Q: The target is ribosomal RNA large subunit methyltransferase H from Flavobacteriales, possibly just one domain of it: MNHFVKYKLIVVGKTGNKNFENLNSNYVNRIDNLVKFEVIEIIPKKNLKNNTQVKIDHECNLILGRIRSDEIVIILDDKAKNPSSTEFSNFIKNLSIYKRKNIVFVVGGHMGFNKKVKERADHKISFSKMTFNHKMIRLFFLEQFYRAITIIKNHPYHNE

The starting design is a 64-residue minibinder: MLEQLRETVKKMETATPEERIRLVDEGKELIHAITQAALKGEIAEEDFPELLNLWVAVFNFANQ

Computed backbone of the complex, before any changes:
Amino acid sequence: MNHFVKYKLIVVGKTGNKNFENLNSNYVNRIDNLVKFEVIEIIPKKNLKNNTQVKIDHECNLILGRIRSDEIVIILDDKAKNPSSTEFSNFIKNLSIYKRKNIVFVVGGHMGFNKKVKERADHKISFSKMTFNHKMIRLFFLEQFYRAITIIKNHPYHNE
Amino acid sequence: MLEQLRETVKKMETATPEERIRLVDEGKELIHAITQAALKGEIAEEDFPELLNLWVAVFNFANQ
């Protein structure tokens, strides 16, 4: 594992629920013990016009502002195949070792992504049937990412 | 899977410290399997509130 590769998760909005916050923090701490990892919460302006495209573009501009040109961007999209834990870990391992760039995952808001974010994305990981609560999506991602990192590091988690 | 998680958490309530370590590990494995199923759309959204409560319970027991 390249010790200088950093991982970043960009999410839109706060969970607002203490149970989600506690679980999310637990996974973030566990992940950060194994690889350099941070979570960035994008908070869109509340007073935007009631126009869906304006709100989407605002969110996406904030997302893009947190992404450097030299980072690999992976967006979560609801239209493709879910990888197994082994497939996900191999995907991350290949990116971290062979590309030697920092890696950014993006979980968008309920309105999705605009063209600029989709064009910036280097990869898409899909959570089929992810029409449900974004709070659960964030938590599911953290659990799956932690599992993938433990596989890459050969960490006792899957041996414990 | 949800039924198994429910049963595993129930057993934690009366477990010895040694038993609880094993039960917590089982709970975390079940949570992982359920998460995979949920991402495939195989878990009903009506079950997510219970899943969240059981998930919290597993981590609360893990910290005892």

How does it sit on the target?

A: Every structure here is a model, and every verdict on binding is a prediction drawn from such models. The binder docks through its second and third helices. Its Thr35, Ala38, Leu39, Phe48, Leu51 and Trp55 gather around target Phe140, while its Leu52, Val56 and Phe59 follow the target helix running from Asn19 to Tyr27. On the polar side, binder His32 hydrogen-bonds to target Ser85, Glu143 and Gln144, and binder Glu29 forms a salt bridge with target Arg147. Binder Lys28 lies near another positive charge, target Arg30.

Q: Each step changes the reference, meaning the best design so far. What does T35A do, in helix 2?

A: It is predicted to improve binding, and it enters the reference. Threonine rests against target Phe140 and Gln144, whereas alanine touches only Phe140. The branched threonine may fit this stretch of helix awkwardly, though the contacts alone don't explain the gain.

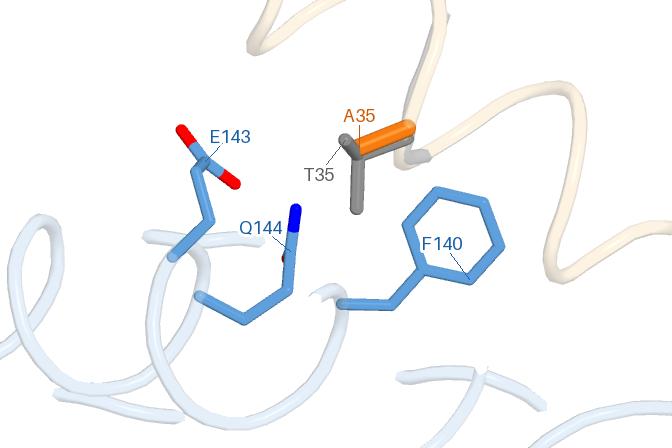
T35A beside target Phe140, Glu143 and Gln144, with the old side chain gray, the new one orange and target residues blue. Here and below, any dashes link polar atoms that lie close in one sampled model; only those that persist from model to model count as bonds in the text.

Q: What about H32Y together with K40S, both in helix 2?

A: The pair makes a poorer predicted binder and is dropped. Tyrosine keeps histidine's hydrogen bond to target Ser85 but loses the one to Glu143. At binder position 40, lysine only grazes target Ser128, and serine only grazes Asn82 and Lys129. The lost bond is a plausible cause, but the two changes can't be separated.

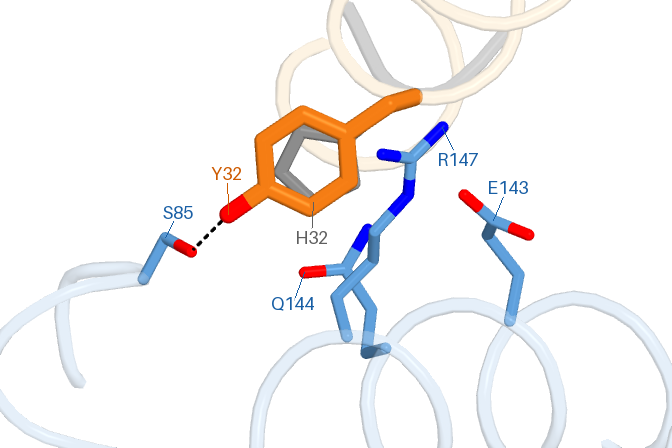
H32Y with target Ser85, Glu143, Gln144 and Arg147.

Q: How does A35L fare?

A: Computed binding goes down sharply, so alanine stays. Where alanine sits against target Phe140, leucine leaves the binder without a reliable placement. Target Glu143 and Gln144 are close by, and a larger, purely greasy side chain may crowd these polar groups while offering them no partner.

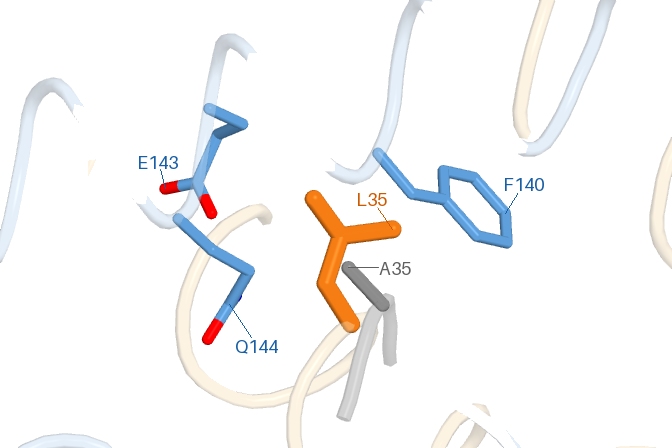
A35L near target Phe140, Glu143 and Gln144.

Q: And F48W, in helix 3?

A: This variant is less likely to bind, by the model, and phenylalanine is kept. Tryptophan preserves the contacts with target Phe132 and Met136 and adds Phe140, and binder Leu39 gains a backbone hydrogen bond with target Lys129. However, binder Leu51 comes off Phe140, so the larger ring may be disturbing its neighbors' fit.

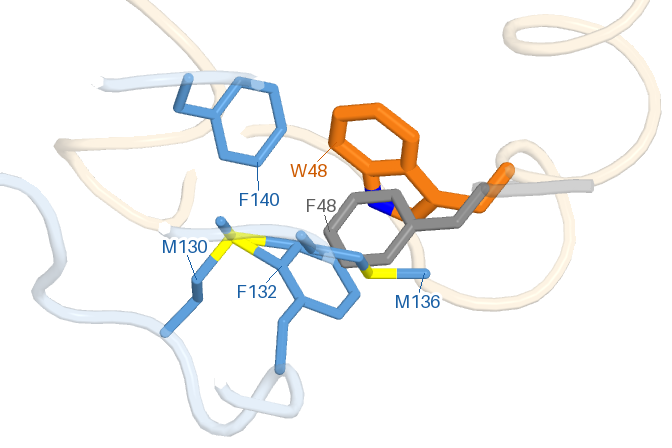
F48W among target Met130, Phe132, Met136 and Phe140.

Q: What comes of E45M, in the same helix?

A: It is predicted to be very harmful and is discarded. Glutamate only brushes target Thr131 and Phe132, yet with methionine the model finds no convincing way to dock the binder. Such light contact doesn't account for so large a loss.

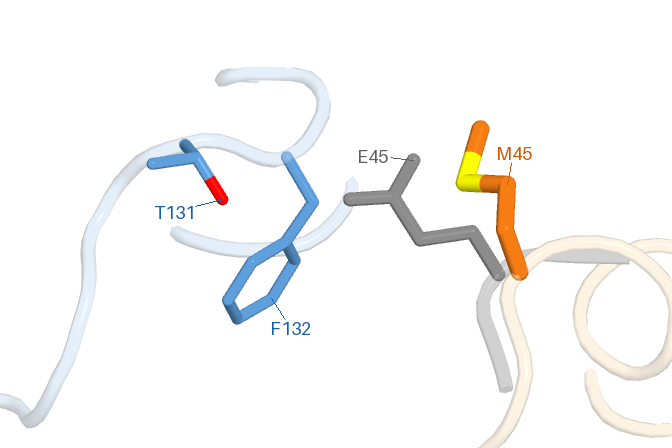
E45M laid onto the earlier design's pose, by target Thr131 and Phe132.

Q: Back in helix 2, what does A38I do?

A: The result is a far poorer predicted binder, so the reference stands. Alanine's methyl group lies against target Phe140, and with isoleucine no dependable complex emerges. The helix probably approaches too closely here for a bulky, branched side chain.

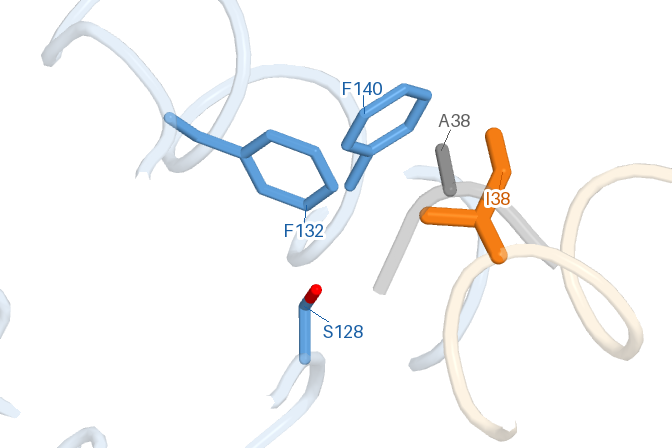
A38I with target Ser128, Phe132 and Phe140.

Q: What happens with A35M?

A: It is predicted to impair binding severely and is not kept. Alanine's contact with target Phe140 gives way to an uncertain docking. Methionine is more flexible than leucine but fares similarly, which suggests that added hydrophobic bulk suits this partly polar spot badly.

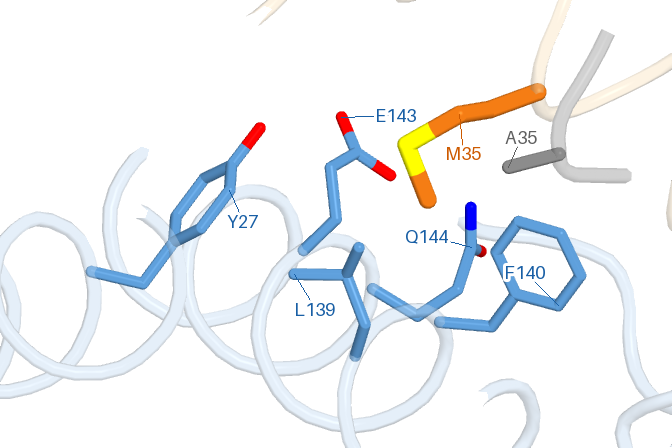
A35M amid target Tyr27, Leu139, Phe140, Glu143 and Gln144.

Q: How about F48I?

A: Computed binding falls, and the reference again keeps phenylalanine. The binder settles in a different pose, with residue 48 leaving target Phe132 and Met136 for Leu23, Tyr27, Leu139, Phe140 and Glu143. Together with the tryptophan result, this suggests that phenylalanine's size and shape help hold the binder in register.

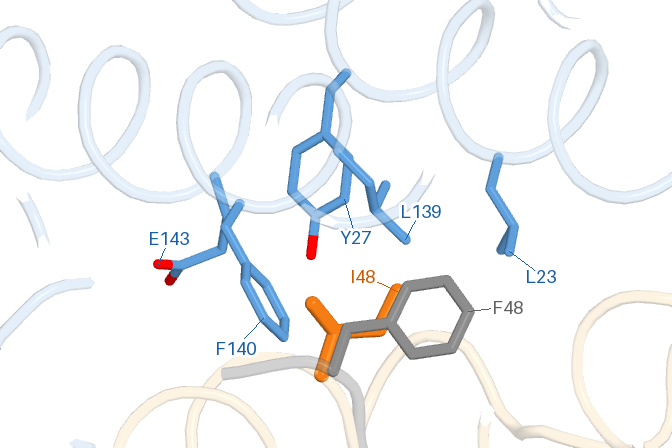
F48I with the old binder laid onto the new pose, near target Leu23, Tyr27, Leu139, Phe140 and Glu143.

Q: What is the effect of H32R?

A: By the model, the binder becomes much less likely to bind, so histidine remains. Histidine hydrogen-bonds to target Ser85 and Glu143 and lies against Arg147, while the arginine variant has no trustworthy pose. Both replacements tried here are longer than histidine and may overshoot its partners, and arginine could also repel target Arg147.

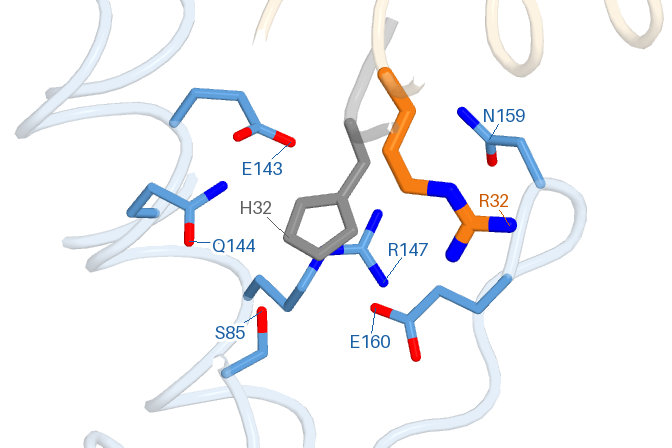
H32R with target Ser85, Glu143, Gln144, Arg147, Asn159 and Glu160.

Q: And I31W, one residue along?

A: Predicted binding drops steeply, and the change is set aside. Isoleucine makes only glancing contact with target Tyr27, and with tryptophan the docking becomes uncertain. A large ring may have no room there, or may upset the packing of the binder's own helices.

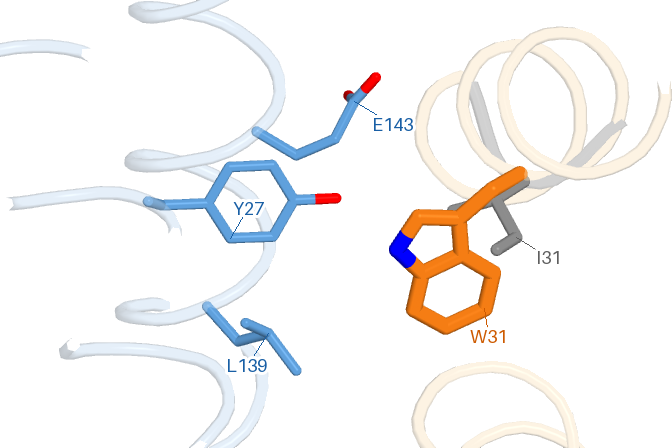
I31W laid onto the earlier design's pose, near target Tyr27, Leu139 and Glu143.

Q: What do A35V and Q36R do together?

A: They are predicted to be very harmful, and neither is carried forward. In the reference, binder Ala35 touches target Phe140 and binder Gln36 touches target Gln144, but the variant can't be placed with confidence. Valine would fit the pattern of larger nonpolar residues faring poorly at position 35, although the arginine could equally be responsible.

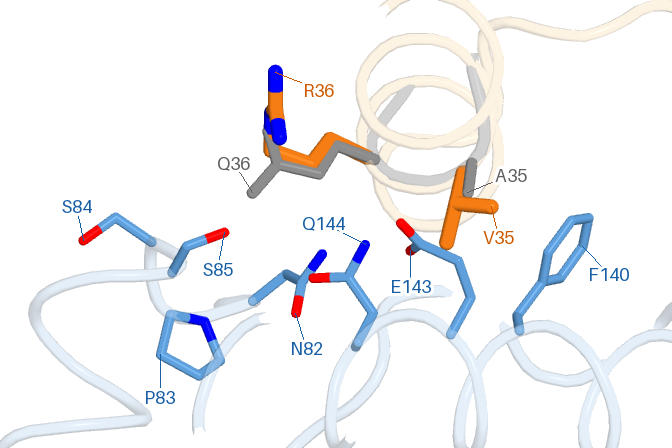
A35V and Q36R laid onto the earlier design's pose, with target residues including Ser85, Phe140, Glu143 and Gln144.

Q: What about K28D with A38P, also in helix 2?

A: The pair is predicted to be harmless but no real help, so the reference stays. Aspartate removes the like-charge pairing with target Arg30 and makes a backbone hydrogen bond with target Arg147. Proline keeps alanine's contact with target Phe140 and adds Phe132. Elsewhere, binder Leu39 trades target Phe140 and Gln144 for Ser128, and binder Phe48 loses Phe132. Gains and losses may cancel, and neither change can be judged alone.

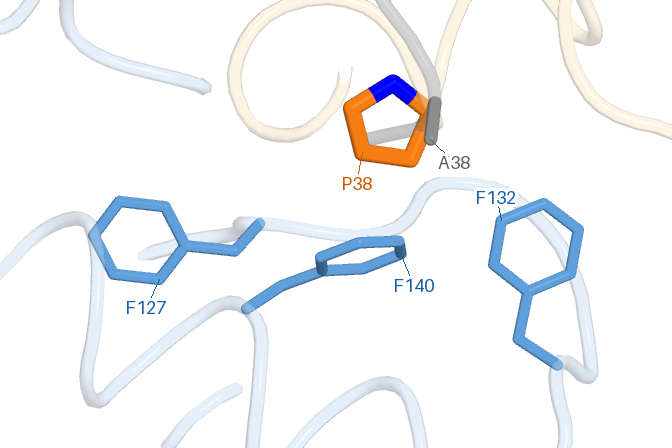
A38P beside target Phe127, Phe132 and Phe140.

Q: How does the binder take L39S?

A: It becomes a much poorer predicted binder, so leucine is retained. Leucine nestles among target Asn82, Phe127, Phe140 and Gln144, and its backbone hydrogen-bonds with target Ser128. With serine there is no secure pose, probably because a small polar side chain can't fill the space between the aromatic rings.

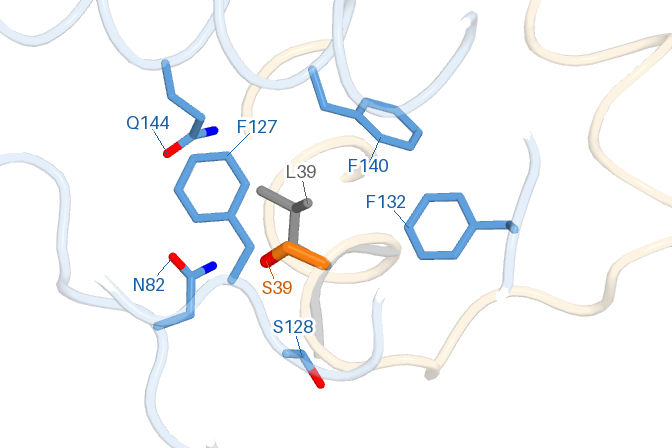
L39S laid onto the earlier design's pose, among target Asn82, Phe127, Ser128, Phe132, Phe140 and Gln144.

Q: What does D25S do, earlier in helix 2?

A: Computed binding goes up, and Ser25 joins Ala35 in the reference. Neither aspartate nor serine holds a lasting contact with the target, so the interface offers no direct explanation. Removing a negative charge might help indirectly.

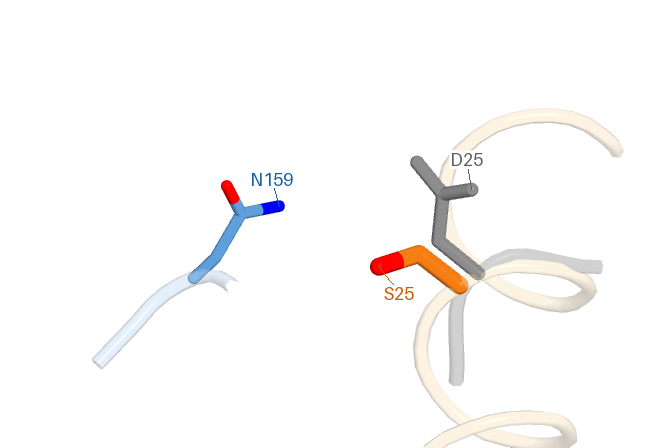
D25S near target Asn159.

Q: And E29V, a turn further on?

A: It is predicted to impair binding greatly, and glutamate stays. The salt bridge to target Arg147 disappears, and valine finds no stable partner. Binder His32 also loses a hydrogen bond to target Gln144, and binder Phe48 loses contact with target Phe140. The charge pair seems to steady the wider interface.

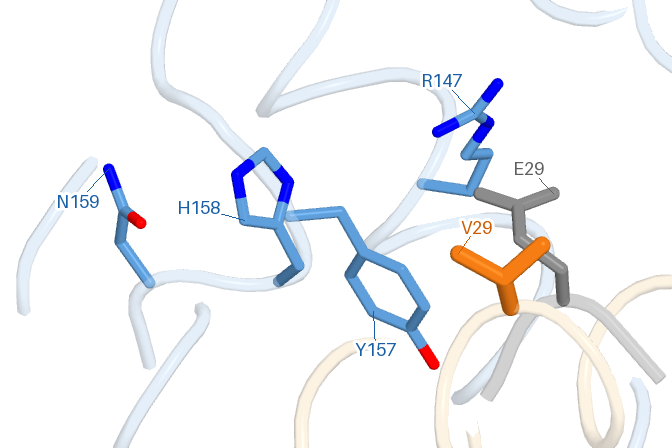
E29V with target Arg147, Tyr157, His158 and Asn159.

Q: What about N63L, at the end of helix 3?

A: This design is more likely to bind, by the model, and becomes the reference. The position has no consistent target contact before or after. Leucine favors helices more than asparagine does and may firm up the binder's end, but that is conjecture.

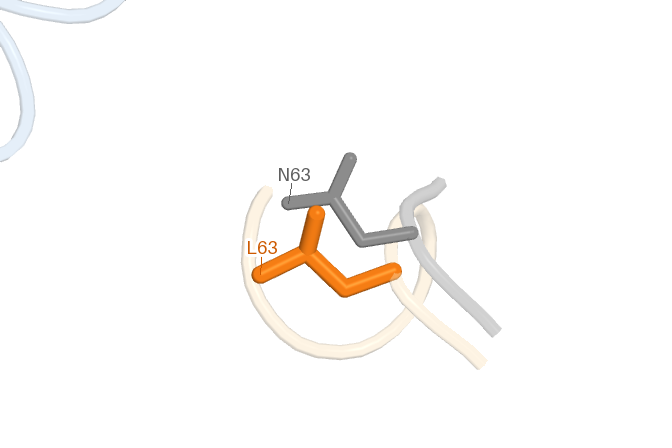
N63L, with no target residue close enough to be drawn.

Q: How do K28F and A35K fare together?

A: They are predicted to be helpful, and both are kept. Phe28 lies against target Tyr157 and His158 as lysine did, but without a positive charge near target Arg30. Lys35 keeps alanine's contact with target Phe140, hydrogen-bonds to that residue's backbone and to Gln144, and forms a salt bridge with Glu143. Unlike leucine or methionine, it has a charged tip for these polar neighbors, which may be why its length is accommodated.

Binder His32 and Asn53 also gain hydrogen bonds to target Arg147 and Asn19, respectively, while binder Phe48 and Leu51 leave target Phe140. Neither change appears alone, so the credit can't be divided.

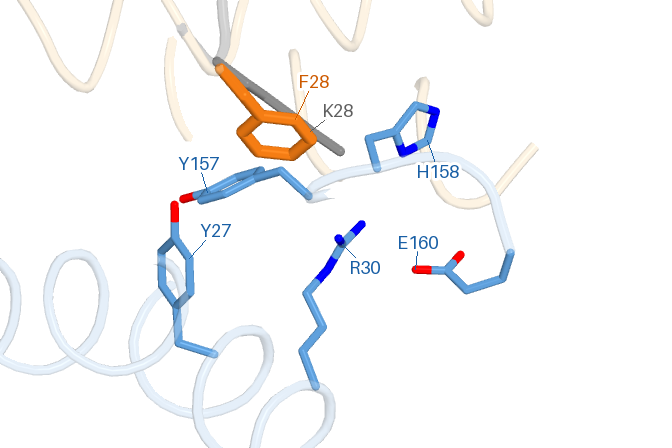
K28F with target Tyr27, Arg30, Tyr157, His158 and Glu160.

Q: Which design is best overall?

A: It is the one carrying D25S, K28F, T35K and N63L relative to the start, a far better predicted binder with a confidently modeled interface: MLEQLRETVKKMETATPEERIRLVSEGFELIHAIKQAALKGEIAEEDFPELLNLWVAVFNFALQ

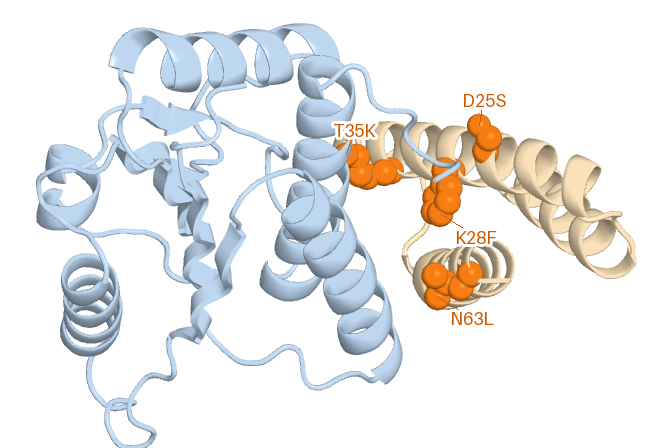
The whole final complex, with the target pale blue, the binder pale orange and the side chains that differ from the start as orange spheres.

Q: What does this target want from a binder?

A: The predictions favor close-fitting hydrophobic side chains around target Phe140: a compact residue at binder position 38, leucine at 39, and phenylalanine at 48 against target Phe132 and Met136. Binder Trp55, Val56 and Phe59 cover the surface around target Leu23, although no step tests them.

Beside that patch, they favor matched polar partners: binder Glu29 for target Arg147, and binder His32 for target Ser85 and Glu143. Position 35 does well with alanine, and better with lysine reaching target Glu143 when paired with Phe28 against target Tyr157 and His158. Binder Ser25 and Leu63 are also favored, for reasons the contacts don't reveal.

The predictions argue against greasy bulk at position 35, tryptophan at 31, isoleucine at 38, longer replacements for His32, resizing Phe48, and stripping away Leu39's packing or Glu29's charge. Even binder Glu45, which scarcely meets the target, is better left in place than changed to methionine.